# A nanobody against a winged helix-turn-helix protein

The target was a winged helix-turn-helix domain-containing protein from an Omnitrophica bacterium. Its site comprised a helical stretch from Ile4 to Asp19, the helical residues Trp46, Leu47 and Glu50, and the loop residues Thr3 and His52.

Target sequence: MITITEIGITAGEIWHYLDDHGSATLEQLAKKTGKSRELLLMSLGWLAREGHIMLDSAEAGYKAALSGR

Starting nanobody: QVQLVESGGGLVQAGGSLRLSCAVSGRTSSIAVMGWFRQAPGKEREFVAGIDWSGGSTRVADSAKGRFTISRDNAKNSVYLQMDSLKPEDTALYYCAASDQFVAFFIGKPDYGPYWGQGTQVTVSS

Computed backbone of the complex, before any changes:
């Protein structure tokens, strides 16, 4: 079961991965974190809503990068 | 305009316990999440525990699971970290943090989003 604090933890992990690597696809994030697609999408959505990342639709899914990069 | 004041740090032998307190003052009505980070010398600040302010959901870092418990007292606008079964690797400066934005808290950068306390030193001797 996905909890709100689990979404928060995952959002932090995503942010730091993007800070280190510039950008990431959803598949890259899943491989790195071992987290479910559902949890990653919830965390990405919250990061985008708060303004920390930009999301682009790509042919194979989503691509994320830190805002202001 | 949020101020955080930590207390309760100190020197303790391995296997011992400490209870950290964080008192919150100022404009607290918009706080979404509070909790604790720690920073050992030469290392980056890392998440220890967090509590969602609206629903009281908690999370403790894997390295502290089963040993640390976070709790709150809404009447006192305070957050506590009970640390049991302490190990030398728990030695660090412990910072209370609070954020108006939920995921910004978990990003945890010192100058990015959260309000931070001054830190309270915890030293665990073998």
């Amino acid at each position: 079961m996905i909890t709100i604090t689990e979404i928060g933890i995952t959002a932090g992990e995503i942010w730091h991965y993007l800070d280190d690597h510039g950008s990431a696809t959803l598949e890259q994030l899943a491989k790195k974190t071992g987290k479910s697609r559902e949890l990653l999408l919830m965390s990405l959505g919250w990061l985008a809503r708060e303004g920390h990342i930009m999301l682009d639709s790509a042919e194979a899914g989503y691509k994320a990068a830190l805002s202001g990069r | 305009q949020v101020q955080l004041v930590e207390s309760g740090g100190g020197l303790v032998q391995a296997g011992g316990s400490l209870r950290l307190s964080c008192a919150v003052s100022g404009r607290t009505s918009s706080i979404a999440v509070m909790g604790w980070f720690r920073q050992a010398p030469g290392k980056e600040r890392e998440f220890v525990a967090g509590i969602d302010w609206s629903g009281g959901s908690t999370r403790v870092a894997d390295s502290a699971k089963g040993r640390f418990t976070i709790s709150r007292d809404n009447a006192k606008n305070s957050v506590y970290l009970q640390m049991d079964s302490l190990k030398p690797e728990d030695t660090a400066l412990y910072y209370c943090a609070a954020s108006d934005q939920f995921v910004a808290f978990f990003i945890g950068k010192p100058d990015y989003g959260p309000y931070w306390g001054q830190g309270t030193q915890v030293t665990v001797s073998s």

Numbering runs sequentially along each chain, with no antibody scheme, and all edits are in the nanobody. Every structure and change in binding here was computed, not measured.

## CDR3 and CDR2 around target Glu50 and Thr5

The first mutant was Q101K+V103H+Y112M. Gln101 and Val103 hydrogen-bonded to target Glu50, Val103 also packed against Ala11, Trp46 and Leu47, and Tyr112 met Trp15 and His52. The predicted verdict was strongly destabilizing for binding. No reliable pose emerged. A polar histidine may have suited Val103's greasy niche poorly, but no edit was isolated.

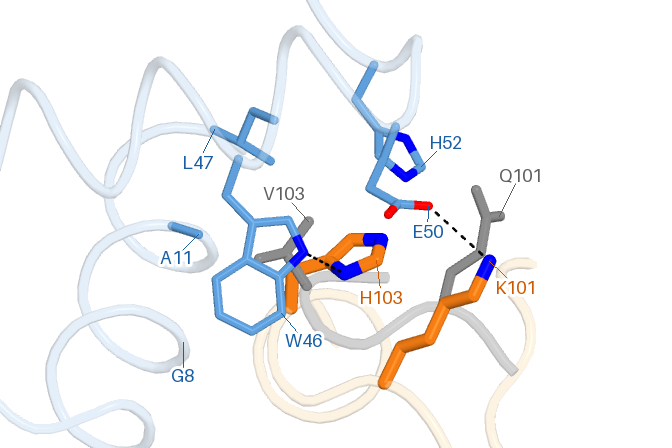
V103H and Q101K near target Trp46, Leu47 and Glu50, with old side chains gray, new ones orange and target residues blue. Only one of the repeated predictions is pictured each time, with dashes for its possible hydrogen bonds; the description keeps to bonds found in a majority of the models.

In R59G+Q101K+F102W, Arg59 had lain against target Thr5 and Ile9, Gln101 against Glu50, and Phe102 against Ile4, Thr5, Gly8 and Trp46. Predicted affinity improved over the start, making this the running best. Gly59 only grazed Thr5, while Trp102 left Gly8 and hydrogen-bonded to Ile4's backbone. Lys101 lost the glutamine's hydrogen bond but stayed against Glu50, whose negative charge plausibly suited it. The credit could not be divided.

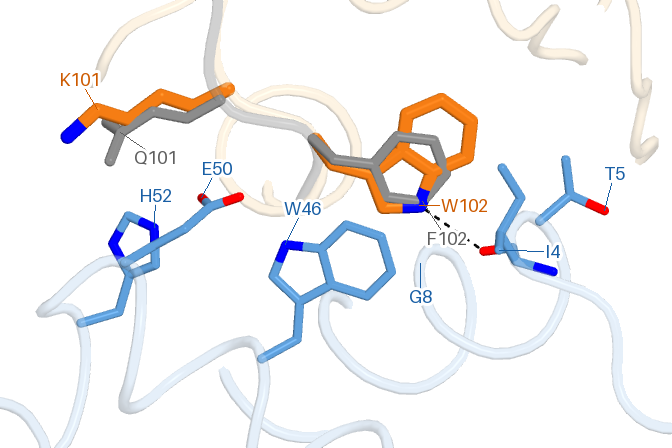
F102W and Q101K beside target Ile4, Trp46 and Glu50.

## The target's Thr5, Gly8 and Ile9 face

F106H replaced a ring lying on target Gly8 and Ile9. Checked in silico, it looked like a major downgrade. Histidine kept both contacts, though nanobody Asp52 lost Ile4. Glycine leaves a flat patch on a helix, which probably favored the less polar phenyl ring.

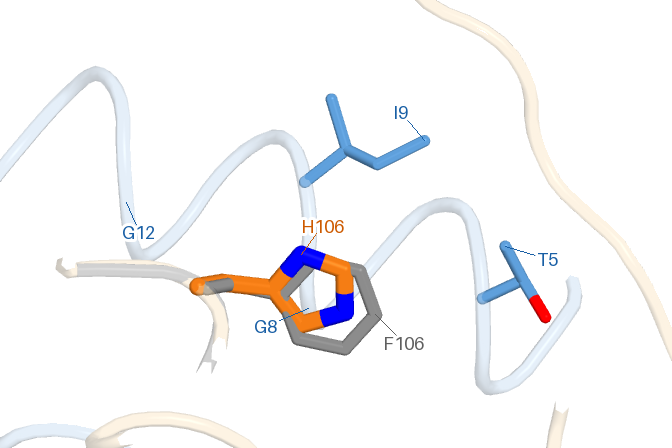
F106H over target Gly8 and Ile9.

G59S added a side chain where glycine had only brushed target Thr5. Introducing it brought a steep decline in predicted binding. Serine packed against Thr5, but neighboring nanobody Thr58 lost its backbone hydrogen bond to that residue, suggesting an unfavorable shift in CDR2.

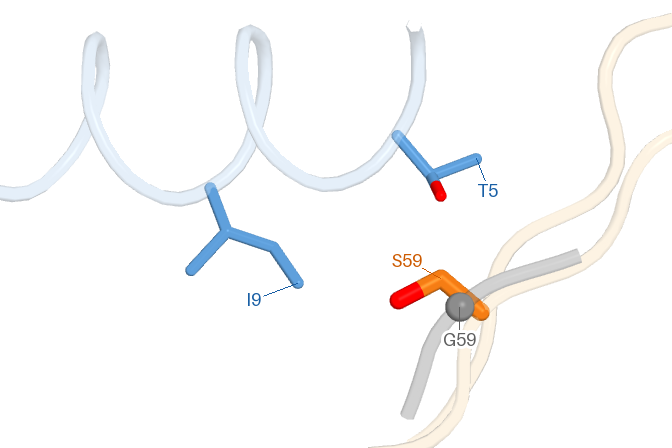
G59S beside target Thr5 and Ile9.

## Both ends of the site

W102K+I107Q+Y112K changed the tryptophan on target Ile4, Thr5 and Trp46, and both residues packed against Trp15 and His52. Where these edits were made, predicted affinity fell sharply. The model found no convincing pose, probably because so much hydrophobic surface had become polar or charged at once.

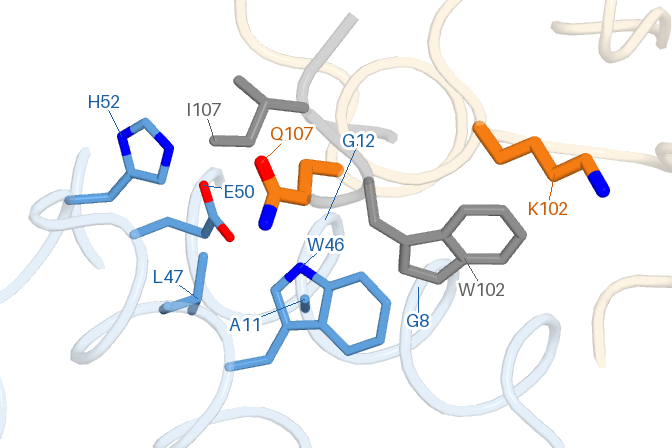
I107Q and W102K with target Trp46, Leu47 and His52.

S57T altered a serine that, in the running best, scarcely reached target Thr5. The computed verdict was roughly neutral for binding, and the edit was not kept. Threonine packed against Thr5, so there was apparently room for a methyl group but little reward.

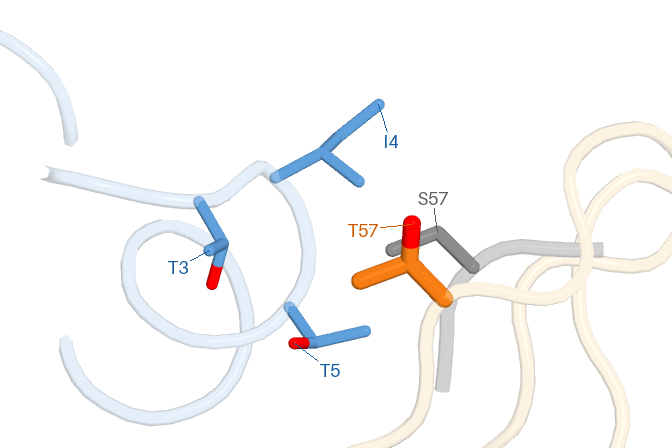
S57T beside target Thr3, Ile4 and Thr5.

S57Y+I107V+Y112S changed that same serine, along with the pair resting on target Trp15 and His52. Predicted affinity showed a large decline from the running best. Tyr57 reached Ile4, which nanobody Asp52 lost; Val107 kept Trp15 but not His52; and Ser112 made no lasting contact. Uncovering His52 was a plausible cost, though the tyrosine may have contributed.

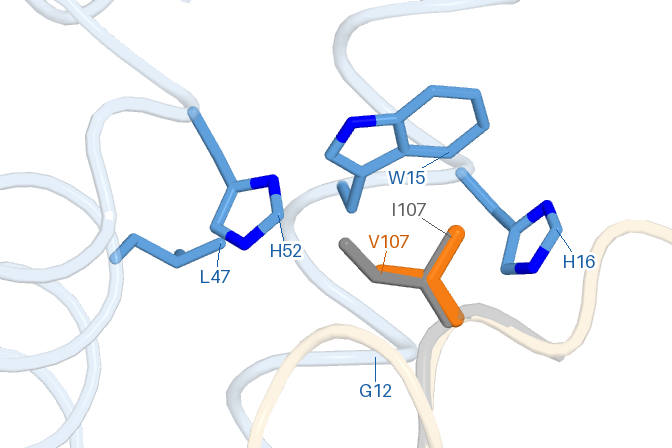
I107V near target Trp15, His16 and His52.

G59P+A104G+I107L replaced the glycine near target Thr5, an alanine whose backbone bonded to Glu50, and the isoleucine on Trp15 and His52. In silico, this looked like a severe downgrade. No dependable pose was available to explain it, although proline restricts a backbone and glycine loosens one, so either loop could have changed shape.

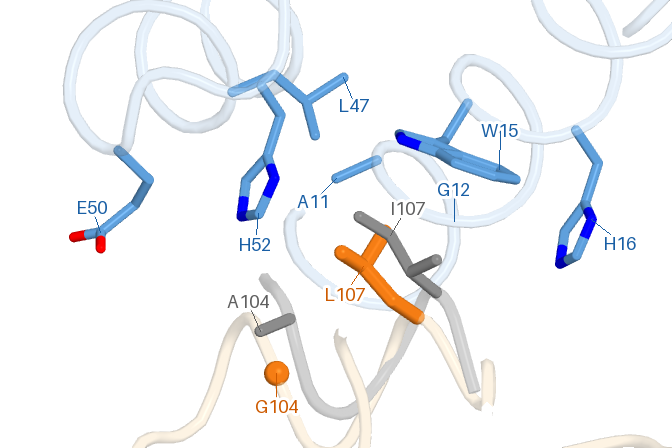
I107L and A104G near target Trp15, Glu50 and His52.

## Along the target helix from Thr5 to His16

F106Y added a hydroxyl to the ring on target Gly8 and Ile9. The result was a large drop in predicted binding. The ring kept both contacts, but the nanobody shifted around Thr5: Ser57 gained hydrogen bonds to it, Thr58 lost its own, and Trp102 stopped packing there. As with histidine, a polar group seemed unwelcome on this patch.

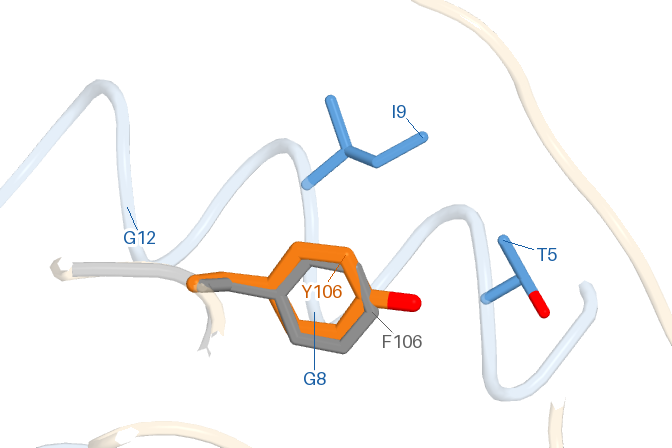
F106Y over target Gly8 and Ile9.

G59N returned to the glycine grazing target Thr5. With this edit, modelled affinity slid a long way. Like serine, asparagine packed on Thr5 while the Thr58 backbone bond disappeared. The original arginine had coexisted with that bond, so size alone was no explanation; short side chains may have crowded the backbone where a long, flexible one could reach away.

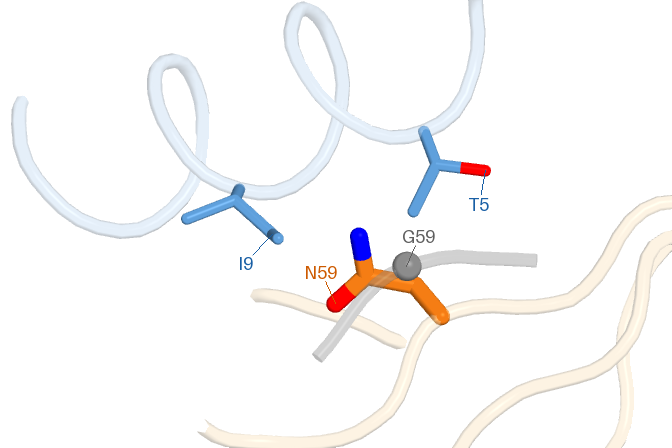
G59N beside target Thr5 and Ile9.

I107F enlarged a residue that packed on target Trp15 and His52 and bonded through its backbone to His16. It was predicted to be strongly destabilizing for binding. The ring kept those contacts and added Leu47, but Tyr112 lost its hydrogen bond to His52, Val103 its packing there, and Trp102 its bond to Ile4. The extra bulk probably displaced its CDR3 neighbors.

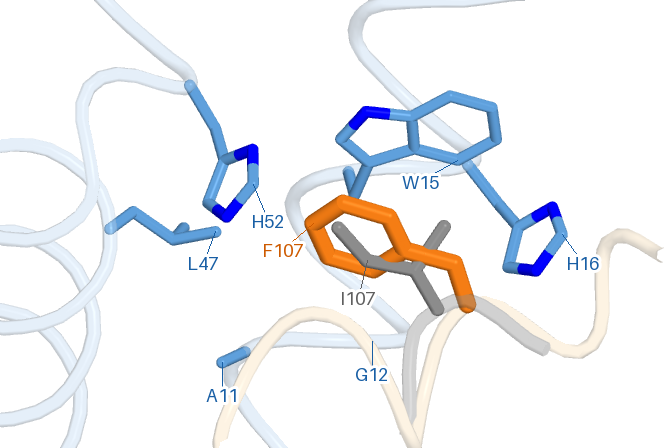
I107F among target Trp15, Leu47 and His52.

G59V+F106Y+Y112L changed residues touching target Thr5, Gly8 and Ile9, and Trp15 and His52, respectively. Computed affinity ended far below the running best. Val59 packed on Thr5 and Ile9, Tyr106 kept the ring's contacts, and Leu112 held only Trp15. The Thr58 bond vanished again, as did the contacts of nanobody Asp52 and Trp102's hydrogen bond with Ile4. F106Y had been costly alone, so the other edits could not be judged.

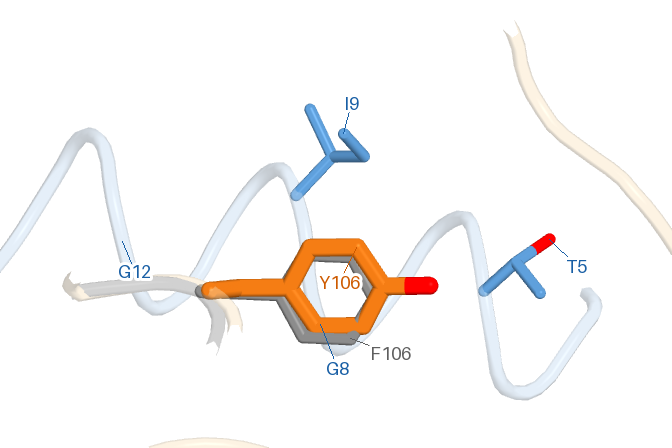
F106Y with target Thr5, Gly8, Ile9 and Gly12.

## Around target Glu50 and His52

K101R+A104T+I107A altered two residues contacting target Glu50 and the isoleucine on Trp15 and His52. The calculation made it look like a substantial downgrade. There was no trustworthy pose. Arginine preserved the charge, so lost packing at 107 or crowding at 104 seemed likelier causes, though neither was tested alone.

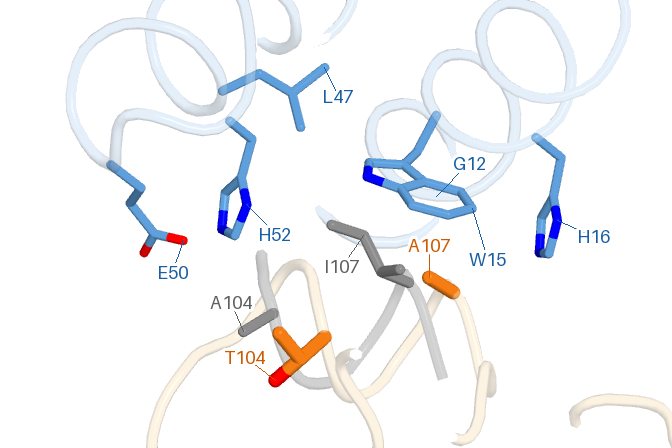
I107A and A104T near target Trp15, Glu50 and His52.

Y112F removed the hydroxyl from a ring that packed on target Trp15 and His52 and hydrogen-bonded to the latter. It produced essentially no shift in predicted binding and was not carried forward. Phenylalanine retained only the packing on His52, suggesting that this contact mattered more than the hydrogen bond.

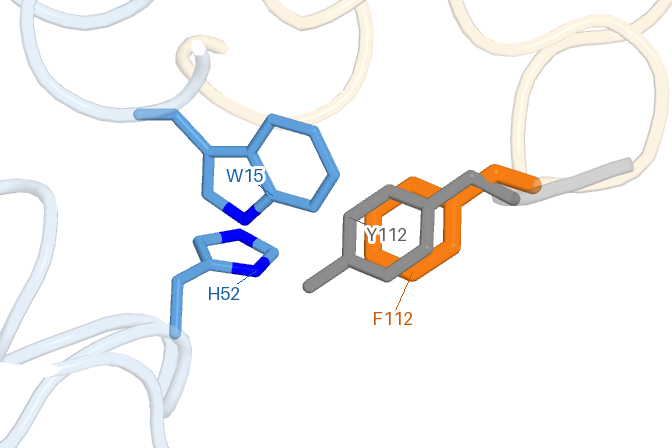
Y112F beside target Trp15 and His52.

## The target's Ile4 end and its neighbors

D52S+G59D+I107Q replaced the nanobody aspartate on target Ile4, the glycine near Thr5 and the isoleucine on Trp15 and His52. With these edits, predicted affinity dropped steeply. No credible pose resulted. Asp59 may have been repelled by nearby target Glu6 and Glu13, and glutamine was a polar substitute for isoleucine, but both explanations were conjecture.

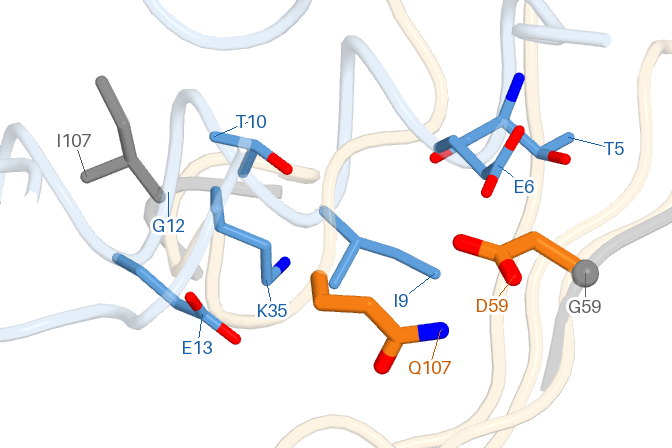
I107Q and G59D, laid onto the earlier design's pose, with target Thr5, Glu6, Ile9 and Glu13.

W102F restored the original residue in place of a tryptophan that packed on target Ile4, Thr5 and Trp46 and hydrogen-bonded to Ile4's backbone. The predicted verdict was stabilizing for binding, and this became the running best. Phenylalanine gave up that bond and the Thr5 contact but regained Gly8. Nanobody Ser57 recovered its hydrogen bond to Thr5, while Val103 left His52. The smaller ring probably sat more comfortably against the helix.

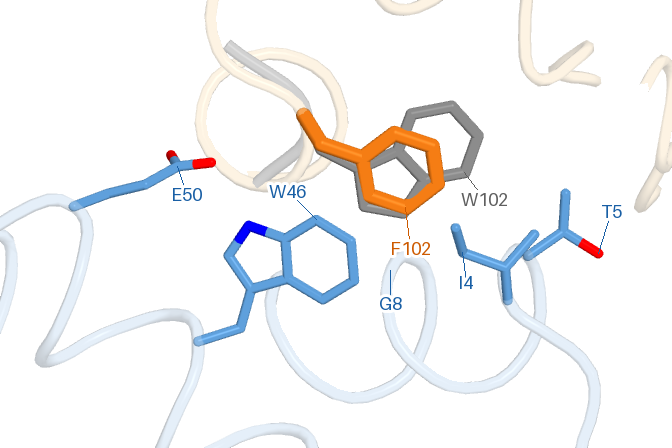
W102F among target Ile4, Gly8 and Trp46.

## What the target wants

That mutant was the overall best, with a confidently modelled interface and far better predicted binding than the start. It differed only by R59G+Q101K, so the gain belonged to that pair, although their separate contributions remained unknown.

Final nanobody: QVQLVESGGGLVQAGGSLRLSCAVSGRTSSIAVMGWFRQAPGKEREFVAGIDWSGGSTGVADSAKGRFTISRDNAKNSVYLQMDSLKPEDTALYYCAASDKFVAFFIGKPDYGPYWGQGTQVTVSS

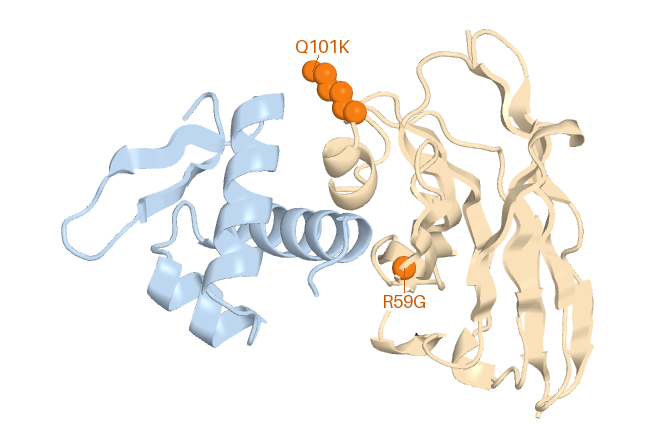
The final complex, target pale blue and nanobody pale orange, with side chains that differ from the start as orange spheres.

The predictions favored a closely fitted, hydrophobic CDR3: Phe102 between target Ile4, Gly8 and Trp46, Phe106 on Gly8 and Ile9, and Ile107 on Trp15 and His52. Nanobody position 112 accepted either tyrosine or phenylalanine against His52. The best design also kept Val103 against Ala11, Trp46 and Leu47, with backbone bonds from nanobody residues 102 to 104 to Glu50, though Val103 and Ala104 were never edited alone.

Around that core, the predictions favored Lys101 beside target Glu50 together with Gly59, with the Thr58 backbone bond to Thr5 intact and serine or threonine at 57. They argued against polar rings at 106, larger side chains at 102 or 107, and serine or asparagine at 59. An added contact was a poor guide when it came at the expense of neighboring ones.